Designing a minibinder against bacterial aspartate kinase

The target is a bacterial aspartate kinase, or possibly one domain of it, an enzyme that phosphorylates aspartate for amino acid synthesis.

Target sequence: MNKIFEDIELRTDLVKVTMKSVPDKPGTASLIFSSLGEAGFNVETIAQTSTTREHCDIAFTVKADEIEKVLAHLKEKLTAIKAADILVDRNVAMISIFGKELAHTPGIAGKVFSILAKRGINIEMISASLTVLSCLVPKDRAEDAVRAIKTEIESI

Starting binder, 91 residues: GKTYRLLNLFAAPREKDSEGKFFRRQFGFFEDEDGELHLAFFKVQDGEAKLESSRPMTIDEAFKIEKSNFSKSVSPAYNADLVAKMLKALS

A model of the two together, with the target as the first chain:
């Protein structure tokens, strides 16, 4: 029997930045993130949620020790992007599930969603790569989330 | 040439060239049309990606590389134009 994952790691050195109500136009996200990248900031995860036909929220994570410089950059270099607000959430943790078998296990993200939903743990962001599945959760729920995943992900 | 799709992307900290301009070394995992995994390295500067090397790799190697470099992972969605240039350079 092959294990689905080989390791789980927590990262608590991240913050979530949300740009509220930015124009939902082609190129808005690319402008924001290429500008951040050229300034040397490493943007770890990205999510976009449409709020209206003309506006969306864009959220991403950065290292906590870079947040003040990131905020200054957004306010200085991206003034044409008229976000209604920029929110910073320091109460986040990233759970990363590592495993070679993740590439061969269809539906693994859905299983993680179900496991965490049963515990009432909100998934704020999710990303998947070849051998890693990552979820952003509230920091104060992160240990419960890791425990639930470890206990339940192999019970299929 | 073959066609490829990007699976994972990683970036080193930015550097300055001899003229003081910023660039980055990036690498990524790619899958060709036959399902074979490839590791490719790029110099990224001024919105352009120059292929420096590529080679096939196994899933075991990809796992070890990704685990060791996870903190350098970057979302390819933030610059779709750059990703298209990387894919073109591989083909």
């Amino acid at each position: 029997m092959n294990k689905i994952f080989e390791d789980i790691e927590l990262r608590t050195d991240l913050v979530k930045v949300t740009m509220k109500s930015v124009p939902d136009k082609p190129g808005t996200a690319s402008l924001i993130f290429s500008s951040l990248g050229e300034a040397g900031f490493n943007v770890e995860t990205i999510a976009q949620t449409s709020t209206t036909r003309e506006h969306c929220d864009i959220a991403f994570t950065v290292k906590a020790d870079e947040i003040e410089k990131v905020l200054a950059h957004l306010k200085e270099k991206l003034t044409a992007i008229k976000a209604a607000d920029i929110l910073v959430d320091r109460n986040v943790a990233m759970i990363s599930i590592f495993g070679k078998e993740l590439a061969h296990t269809p539906g693994i993200a859905g299983k993680v969603f179900s496991i965490l939903a049963k515990r009432g743990i909100n998934i704020e962001m999710i990303s998947a790569s070849l051998t890693v599945l990552s979820c952003l959760v509230p920091k104060d729920r992160a240990e419960d989330a890791v425990r639930a995943i470890k206990t339940e992900i192999e019970s299929i | 040439g073959k066609t490829y799709r990007l699976l994972n992307l990683f970036a080193a900290p930015r550097e300055k060239d001899s003229e003081g301009k910023f660039f980055r070394r990036q690498f990524g995992f790619f899958e060709d049309e036959d399902g074979e995994l490839h590791l490719a390295f790029f110099k990224v500067q001024d919105g352009e990606a120059k292929l420096e090397s590529s080679r096939p790799m196994t899933i075991d190697e990809a796992f070890k590389i990704e685990k060791s470099n996870f903190s350098k992972s970057v979302s390819p969605a933030y610059n779709a134009d750059l990703v298209a240039k990387m894919l073109k350079a591989l083909s």

The site on the target includes a helix (Phe33 to Ala39), the loop after it (Gly40 to Val43), strand residues such as Asp7, Arg11 and Phe98, and loops carrying Lys100 and Ser129 to Thr131. All structures and outcomes here are computed, and none has been measured. Substitutions are always in the binder, and each trial is compared with the baseline, the best design so far.

1. Strand residue Leu37 and helix residue Ile59 rest against target Leu130, while helix residue Phe63 contacts target Glu6, Phe98, Gly99, Lys100 and Thr131. If the binder carried Leu37 to Val, Ile59 to Leu and Phe63 to Leu, would its predicted binding get stronger?

Prediction: No, it would weaken greatly. The variant has no reliable placement on the target. Smaller or reshaped side chains may fit this patch poorly, though none is tested alone.

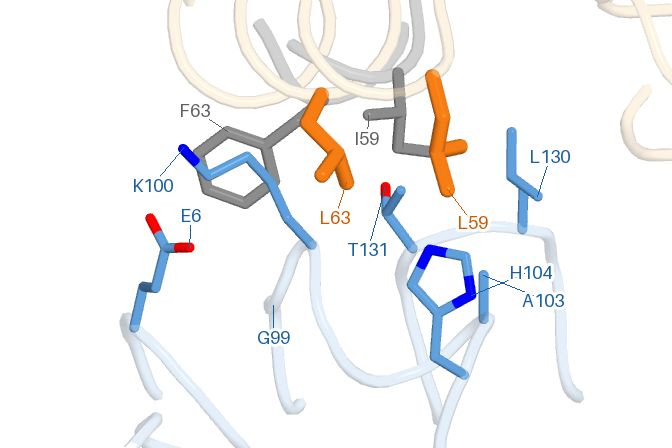
Phe63 to Leu and Ile59 to Leu, overlaid on the baseline pose near target Glu6, Lys100 and Leu130, with old side chains gray, new ones orange and target residues blue. In every panel, a dashed line is a polar contact in that particular model; the text goes by what most predictions agree on, which may be fewer bonds.

2. Loop residue Arg14 hydrogen-bonds to the backbone of target Glu38 and Ala39, helix residue Asp60 forms a salt bridge with target Lys100, and loop residue Val74 grazes target Asn42 and Val43. Do Arg14 to Lys, Asp60 to Lys and Val74 to Ile give better predicted affinity than the baseline has?

Prediction: No, poorer affinity. No dependable binding mode emerges. Repulsion between the new Lys60 and target Lys100 is one plausible cause.

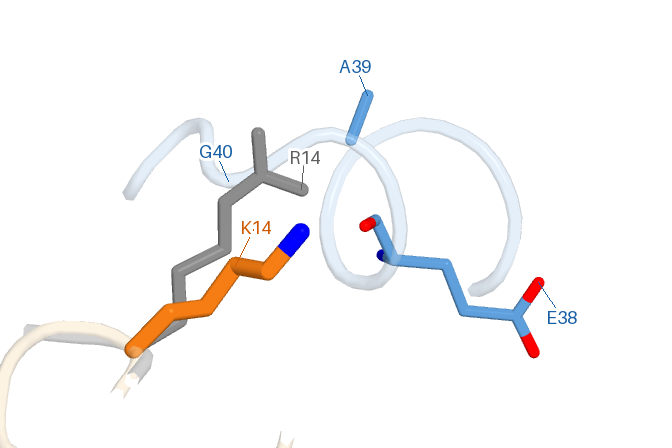
Arg14 to Lys, overlaid on the baseline pose beside target Glu38, Ala39 and Gly40.

3. Strand residue Asn8 touches target Ser129, helix residue Glu66 hydrogen-bonds to target Ser129 and Thr131, and loop residue Ser75 touches target Ile46. With Asn8 to His, Glu66 to Tyr and Ser75 to Asn, which way does predicted binding move?

Prediction: Downward, as binding deteriorates. The placement is uncertain. Each new side chain is larger, so crowding is possible.

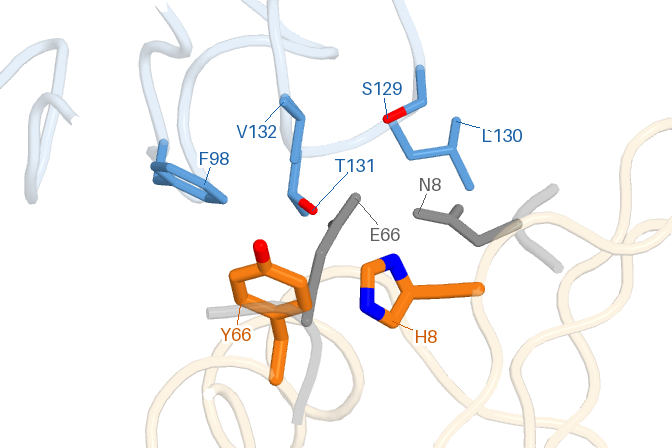
Glu66 to Tyr and Asn8 to His near target Phe98, Ser129 and Thr131.

4. Helix residue Ala62 only brushes target Leu130 and Thr131. Is Ala62 to Asn tolerated without loss of predicted affinity?

Prediction: No, affinity is lost. The complex cannot be modelled with confidence. A larger polar group may fit badly beside target Leu130, and asparagine also favors helices less than alanine does.

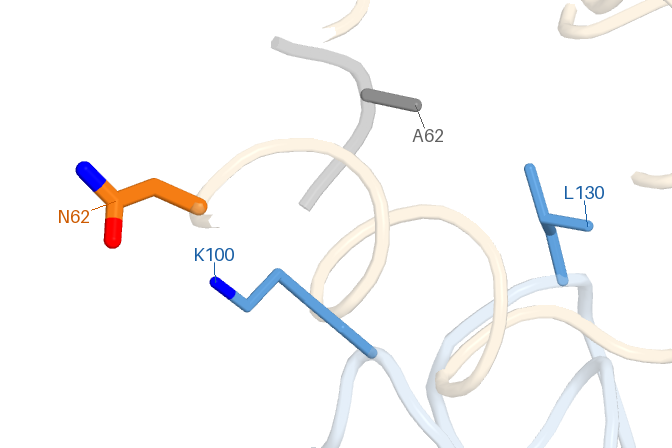
Ala62 to Asn, overlaid on the baseline pose near target Lys100 and Leu130.

5. Along the binder's helix, Glu66 bonds to target Ser129 and Thr131, Phe70 lies against target Ser96, Phe98 and Val132, and Ser71 skims target Arg11 and Glu44. How would Glu66 to Gln, Phe70 to Asn and Ser71 to Arg change predicted engagement with the target?

Prediction: They strengthen it greatly, and this variant becomes the baseline. Gln66 gives up those hydrogen bonds and lies against target Phe98 and Val132. Asn70 hydrogen-bonds to target Ser96, and Arg71 forms a salt bridge with target Asp13 despite the like charge of target Arg11 nearby. Elsewhere, binder Arg24 and Ser75 gain hydrogen bonds to target Asn42 and Val43, respectively. Polar side chains may suit this partly charged strand surface, but the credit cannot be divided.

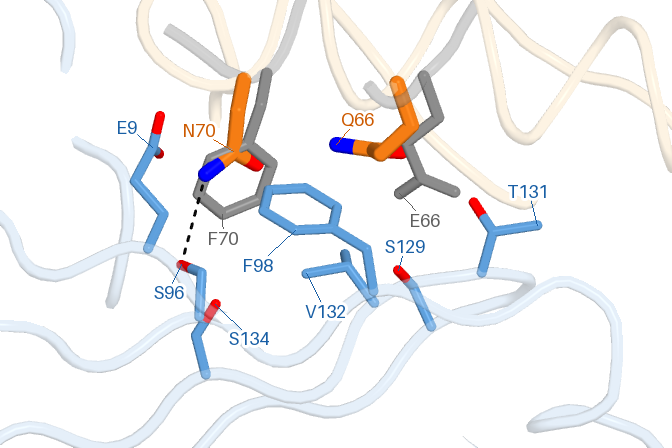
Phe70 to Asn and Glu66 to Gln near target Ser96, Phe98 and Val132.

6. Strand residue Ala11 grazes target Asn42, Arg14 bonds to the backbone of target Glu38 and Ala39, and Arg71 pairs with target Asp13. With Ala11 to His, Arg14 to Phe and Arg71 to Ala, is the variant expected to bind less well than the baseline?

Prediction: Yes, less well. His11 and Ala71 make only glancing contact, and Phe14 rests on target Gly37 and Gly40. Phenylalanine cannot donate hydrogen bonds to the end of the target helix, which may contribute.

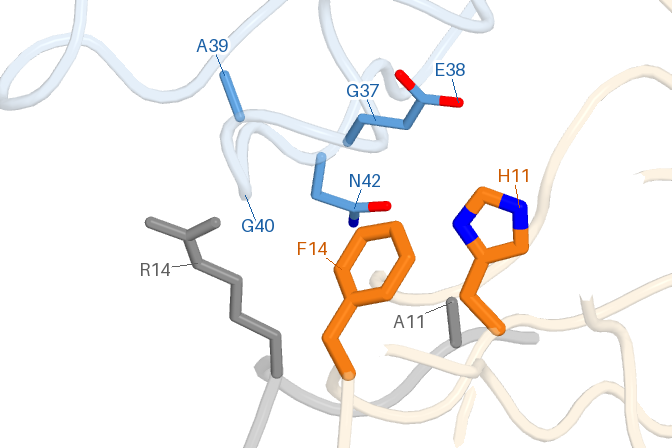
Arg14 to Phe and Ala11 to His near target Gly37, Gly40 and Asn42.

7. Loop residue Tyr78 leans on target Phe33. If the binder carried Tyr78 to Gln, would its predicted binding get stronger?

Prediction: Yes, it would get stronger, and the substitution joins the baseline. Gln78 keeps that contact and hydrogen-bonds to the backbone of target Phe33, Phe41 and Val43, while its own backbone bonds to that of target Ser34. Its flexible amide, both donor and acceptor, probably reaches groups that the rigid ring cannot.

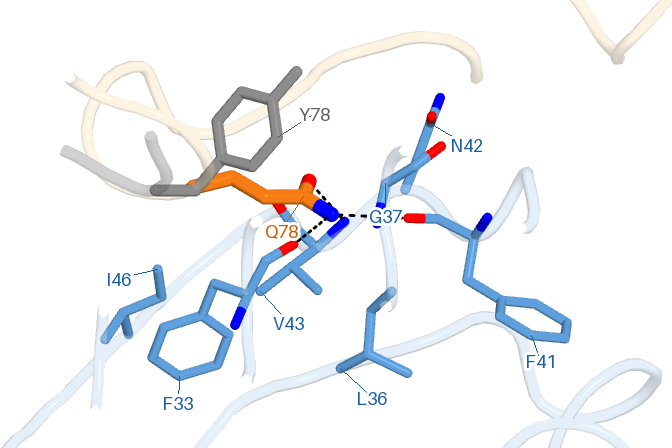
Tyr78 to Gln among target Phe33, Phe41 and Val43.

8. Asn8 now hydrogen-bonds to target Ser129 and the Leu130 backbone, Arg14 to the target Ala39 backbone, and Gln66 to target Thr131. Do Asn8 to Lys, Arg14 to Met and Gln66 to Glu give better predicted affinity than the baseline has?

Prediction: No, much poorer affinity. Lys8 and Met14 lose their hydrogen bonds. Glu66 bonds to target Ser129 and Thr131 but leaves Phe98, and its gains apparently do not offset the losses.

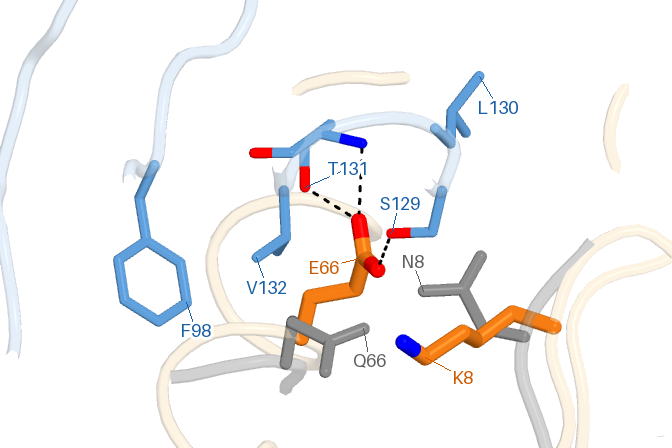
Gln66 to Glu and Asn8 to Lys near target Phe98, Ser129 and Thr131.

9. Arg71 lies against target Arg11 and pairs with target Asp13. For Arg71 to Trp, what is the direction of any change in predicted binding?

Prediction: Steeply downward. No trustworthy placement is found. The bulky, rigid ring may be hard to accommodate among these charged side chains.

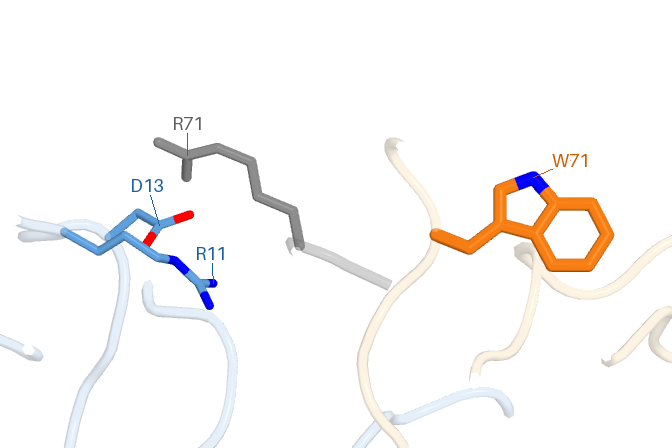
Arg71 to Trp, overlaid on the baseline pose beside target Arg11 and Asp13.

10. The Ala11 backbone hydrogen-bonds to target Asn42. Strand residue Phe29 brushes target Leu130 and Thr131, and loop residue Ser73 brushes target Asn42 and Glu44. Are Ala11 to Pro, Phe29 to Tyr and Ser73 to Lys tolerated without loss of predicted affinity?

Prediction: No, much affinity is lost. The binding mode is unresolved. Proline lacks a backbone NH and can distort a strand, making it a suspect, though an unproven one.

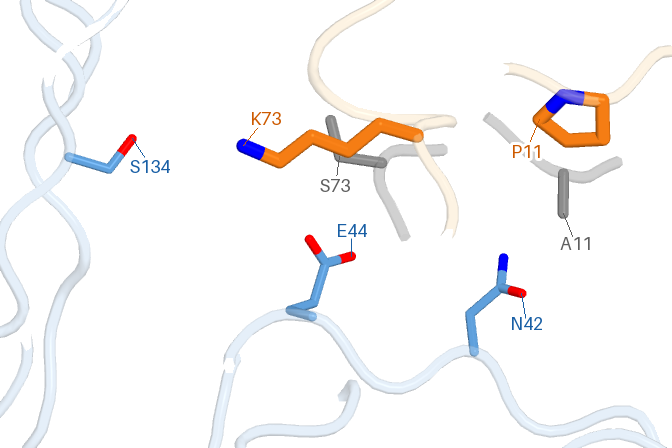
Ser73 to Lys and Ala11 to Pro near target Asn42 and Glu44.

11. Strand residue Arg24 touches target Gly40 and hydrogen-bonds to target Asn42 and the Gly37 backbone. How would Arg24 to Glu change predicted engagement?

Prediction: It weakens engagement. Glu24 hardly reaches target Asn42, and binder Asn8 and Ala11 lose hydrogen bonds too. A shorter, negative side chain probably cannot replace a long donor near backbone carbonyls.

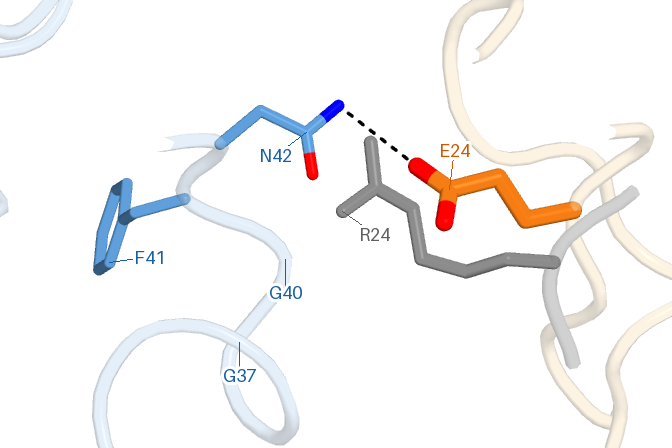
Arg24 to Glu near target Gly37, Gly40 and Asn42.

12. Asp60 sits against target Lys100 in a salt bridge. Is the Asp60 to Gln variant expected to bind less well than the baseline?

Prediction: Yes, far less well. It has no convincing position on the target. Neutral glutamine cannot form the salt bridge, so the negative charge probably matters, consistent with trial 2.

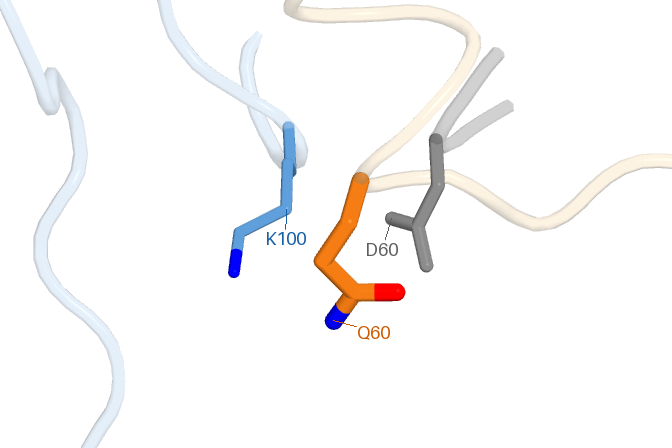
Asp60 to Gln, overlaid on the baseline pose beside target Lys100.

13. Gln66 contacts target Phe98 and Val132 and hydrogen-bonds to target Thr131. If the binder carried Gln66 to Lys, would its predicted binding get stronger?

Prediction: No, it would weaken sharply. The modelled arrangement is unreliable. A longer, positive side chain may be costly to bury against these largely nonpolar residues.

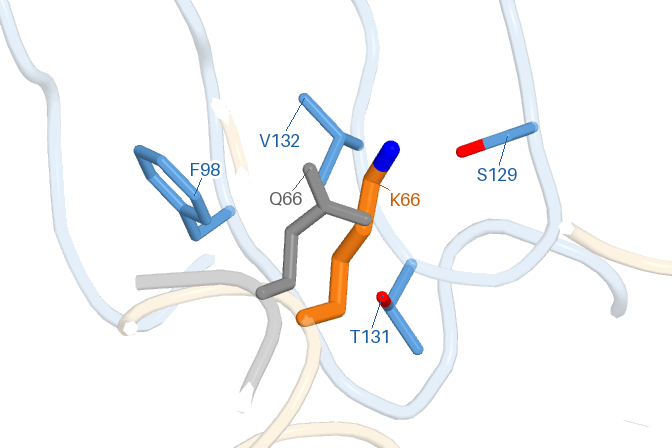
Gln66 to Lys near target Phe98, Thr131 and Val132.

14. Ala62 skims target Leu130 and Thr131, loop residue Ala77 skims target Ile46, and Gln78 bonds to the target backbone at Phe33, Phe41 and Val43. Do Ala62 to Ser, Ala77 to Tyr and Gln78 to Met give better predicted affinity than the baseline has?

Prediction: No, far poorer affinity. Ser62 and Tyr77 remain marginal, while Met78 touches target Leu36, Asn42 and Val43 without hydrogen bonding. Losing the amide is a likely cause, in line with trial 7.

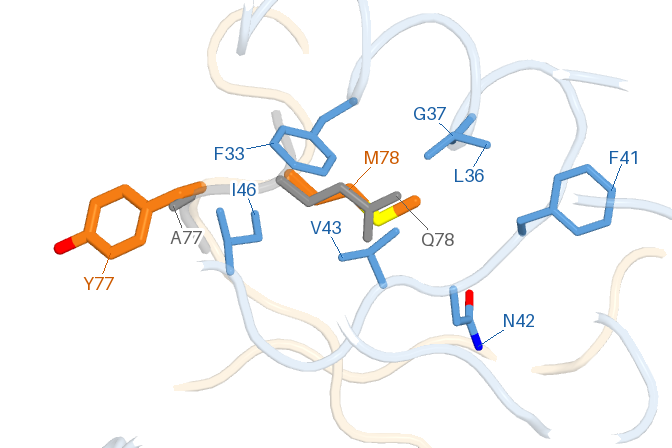
Gln78 to Met and Ala77 to Tyr near target Leu36, Val43 and Ile46.

15. Strand residue Leu7 touches target Leu130, Asn8 bonds to target Ser129 and the Leu130 backbone, and Phe63 covers target Glu6 and Phe98 to Lys100. With Leu7 to Lys, Asn8 to Gln and Phe63 to Tyr, which way does predicted binding move?

Prediction: Upward, as binding improves, and this becomes the baseline. Lys7 still touches target Leu130, Gln8 keeps only the bond to target Ser129, and Tyr63 adds contact with target Thr131. Binder Ile59 also reaches target Thr131, while Gln66 loses its bond there. Packing may be better, but the contacts do not clearly explain the gain.

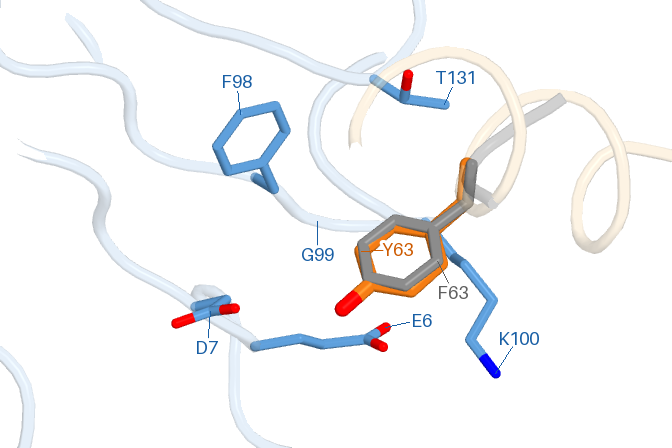
Phe63 to Tyr among target Glu6, Phe98, Lys100 and Thr131.

16. Arg14 bonds to the target Ala39 backbone, Leu37 meets target Leu130, and loop residue Asn79 touches target Ser34. Are Arg14 to Asn, Leu37 to Met and Asn79 to Leu tolerated without loss of predicted affinity?

Prediction: No, the loss is large. No placement is credible. Asn14 may be too short to reach the target helix, although the other substitutions could also be responsible.

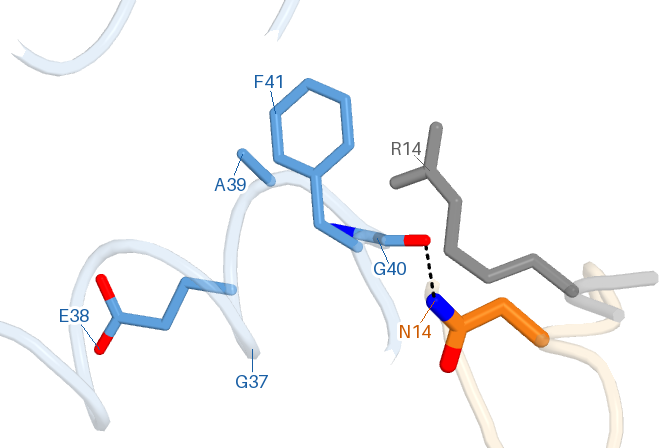
Arg14 to Asn near target Glu38, Ala39 and Gly40.

17. Arg71 pairs with target Asp13 while lying close to the positive target Arg11. How would Arg71 to Asp change predicted engagement?

Prediction: It leaves engagement about unchanged, and the baseline keeps Arg71. Asp71 only grazes target Arg11, Glu44 and Lys63. Relief from repulsion may offset the lost salt bridge, which suggests that bulk, more than lost charge, is the problem in trial 9.

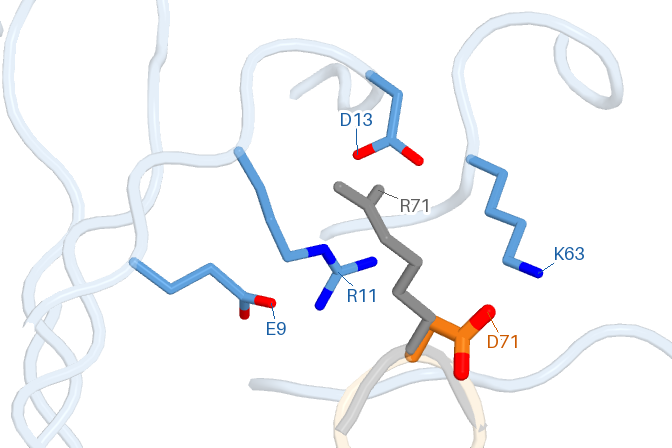
Arg71 to Asp near target Arg11, Asp13 and Lys63.

The best design comes from trial 15 and carries Leu7 to Lys, Asn8 to Gln, Phe63 to Tyr, Glu66 to Gln, Phe70 to Asn, Ser71 to Arg and Tyr78 to Gln. It is predicted to bind far better than the starting design, with a confidently modelled interface.

Final sequence: GKTYRLKQLFAAPREKDSEGKFFRRQFGFFEDEDGELHLAFFKVQDGEAKLESSRPMTIDEAYKIQKSNNRKSVSPAQNADLVAKMLKALS

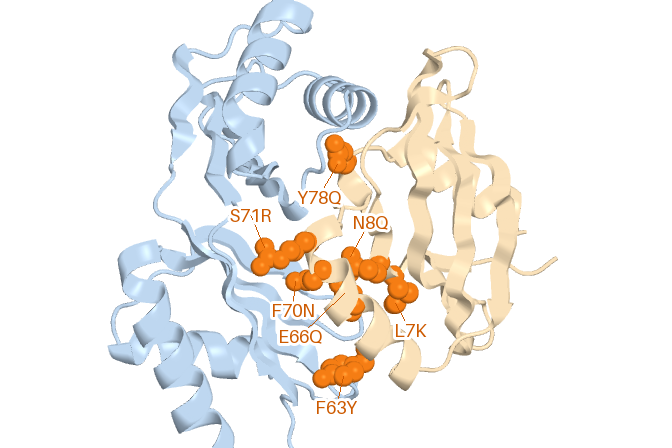
The whole final complex, with the target pale blue, the binder pale orange and side chains that differ from the start as orange spheres.

Against this target, the predictions favor an acid at binder position 60, facing target Lys100, and hydrogen-bonding side chains where the target helix meets its loop: Gln78, Arg24 and probably Arg14, which is never changed alone. With less certainty, because these positions change only in groups, they favor an aromatic ring at 63, Asn70 by target Ser96 and hydrophobic Leu37 and Ile59 against target Leu130. Neutral Gln66 suits target Phe98 and Val132, and position 62 seems best kept as a small alanine. Position 71 accepts arginine or aspartate. The predictions argue against Asn62, Lys66, Trp71, Glu24 and removing the charge at 60.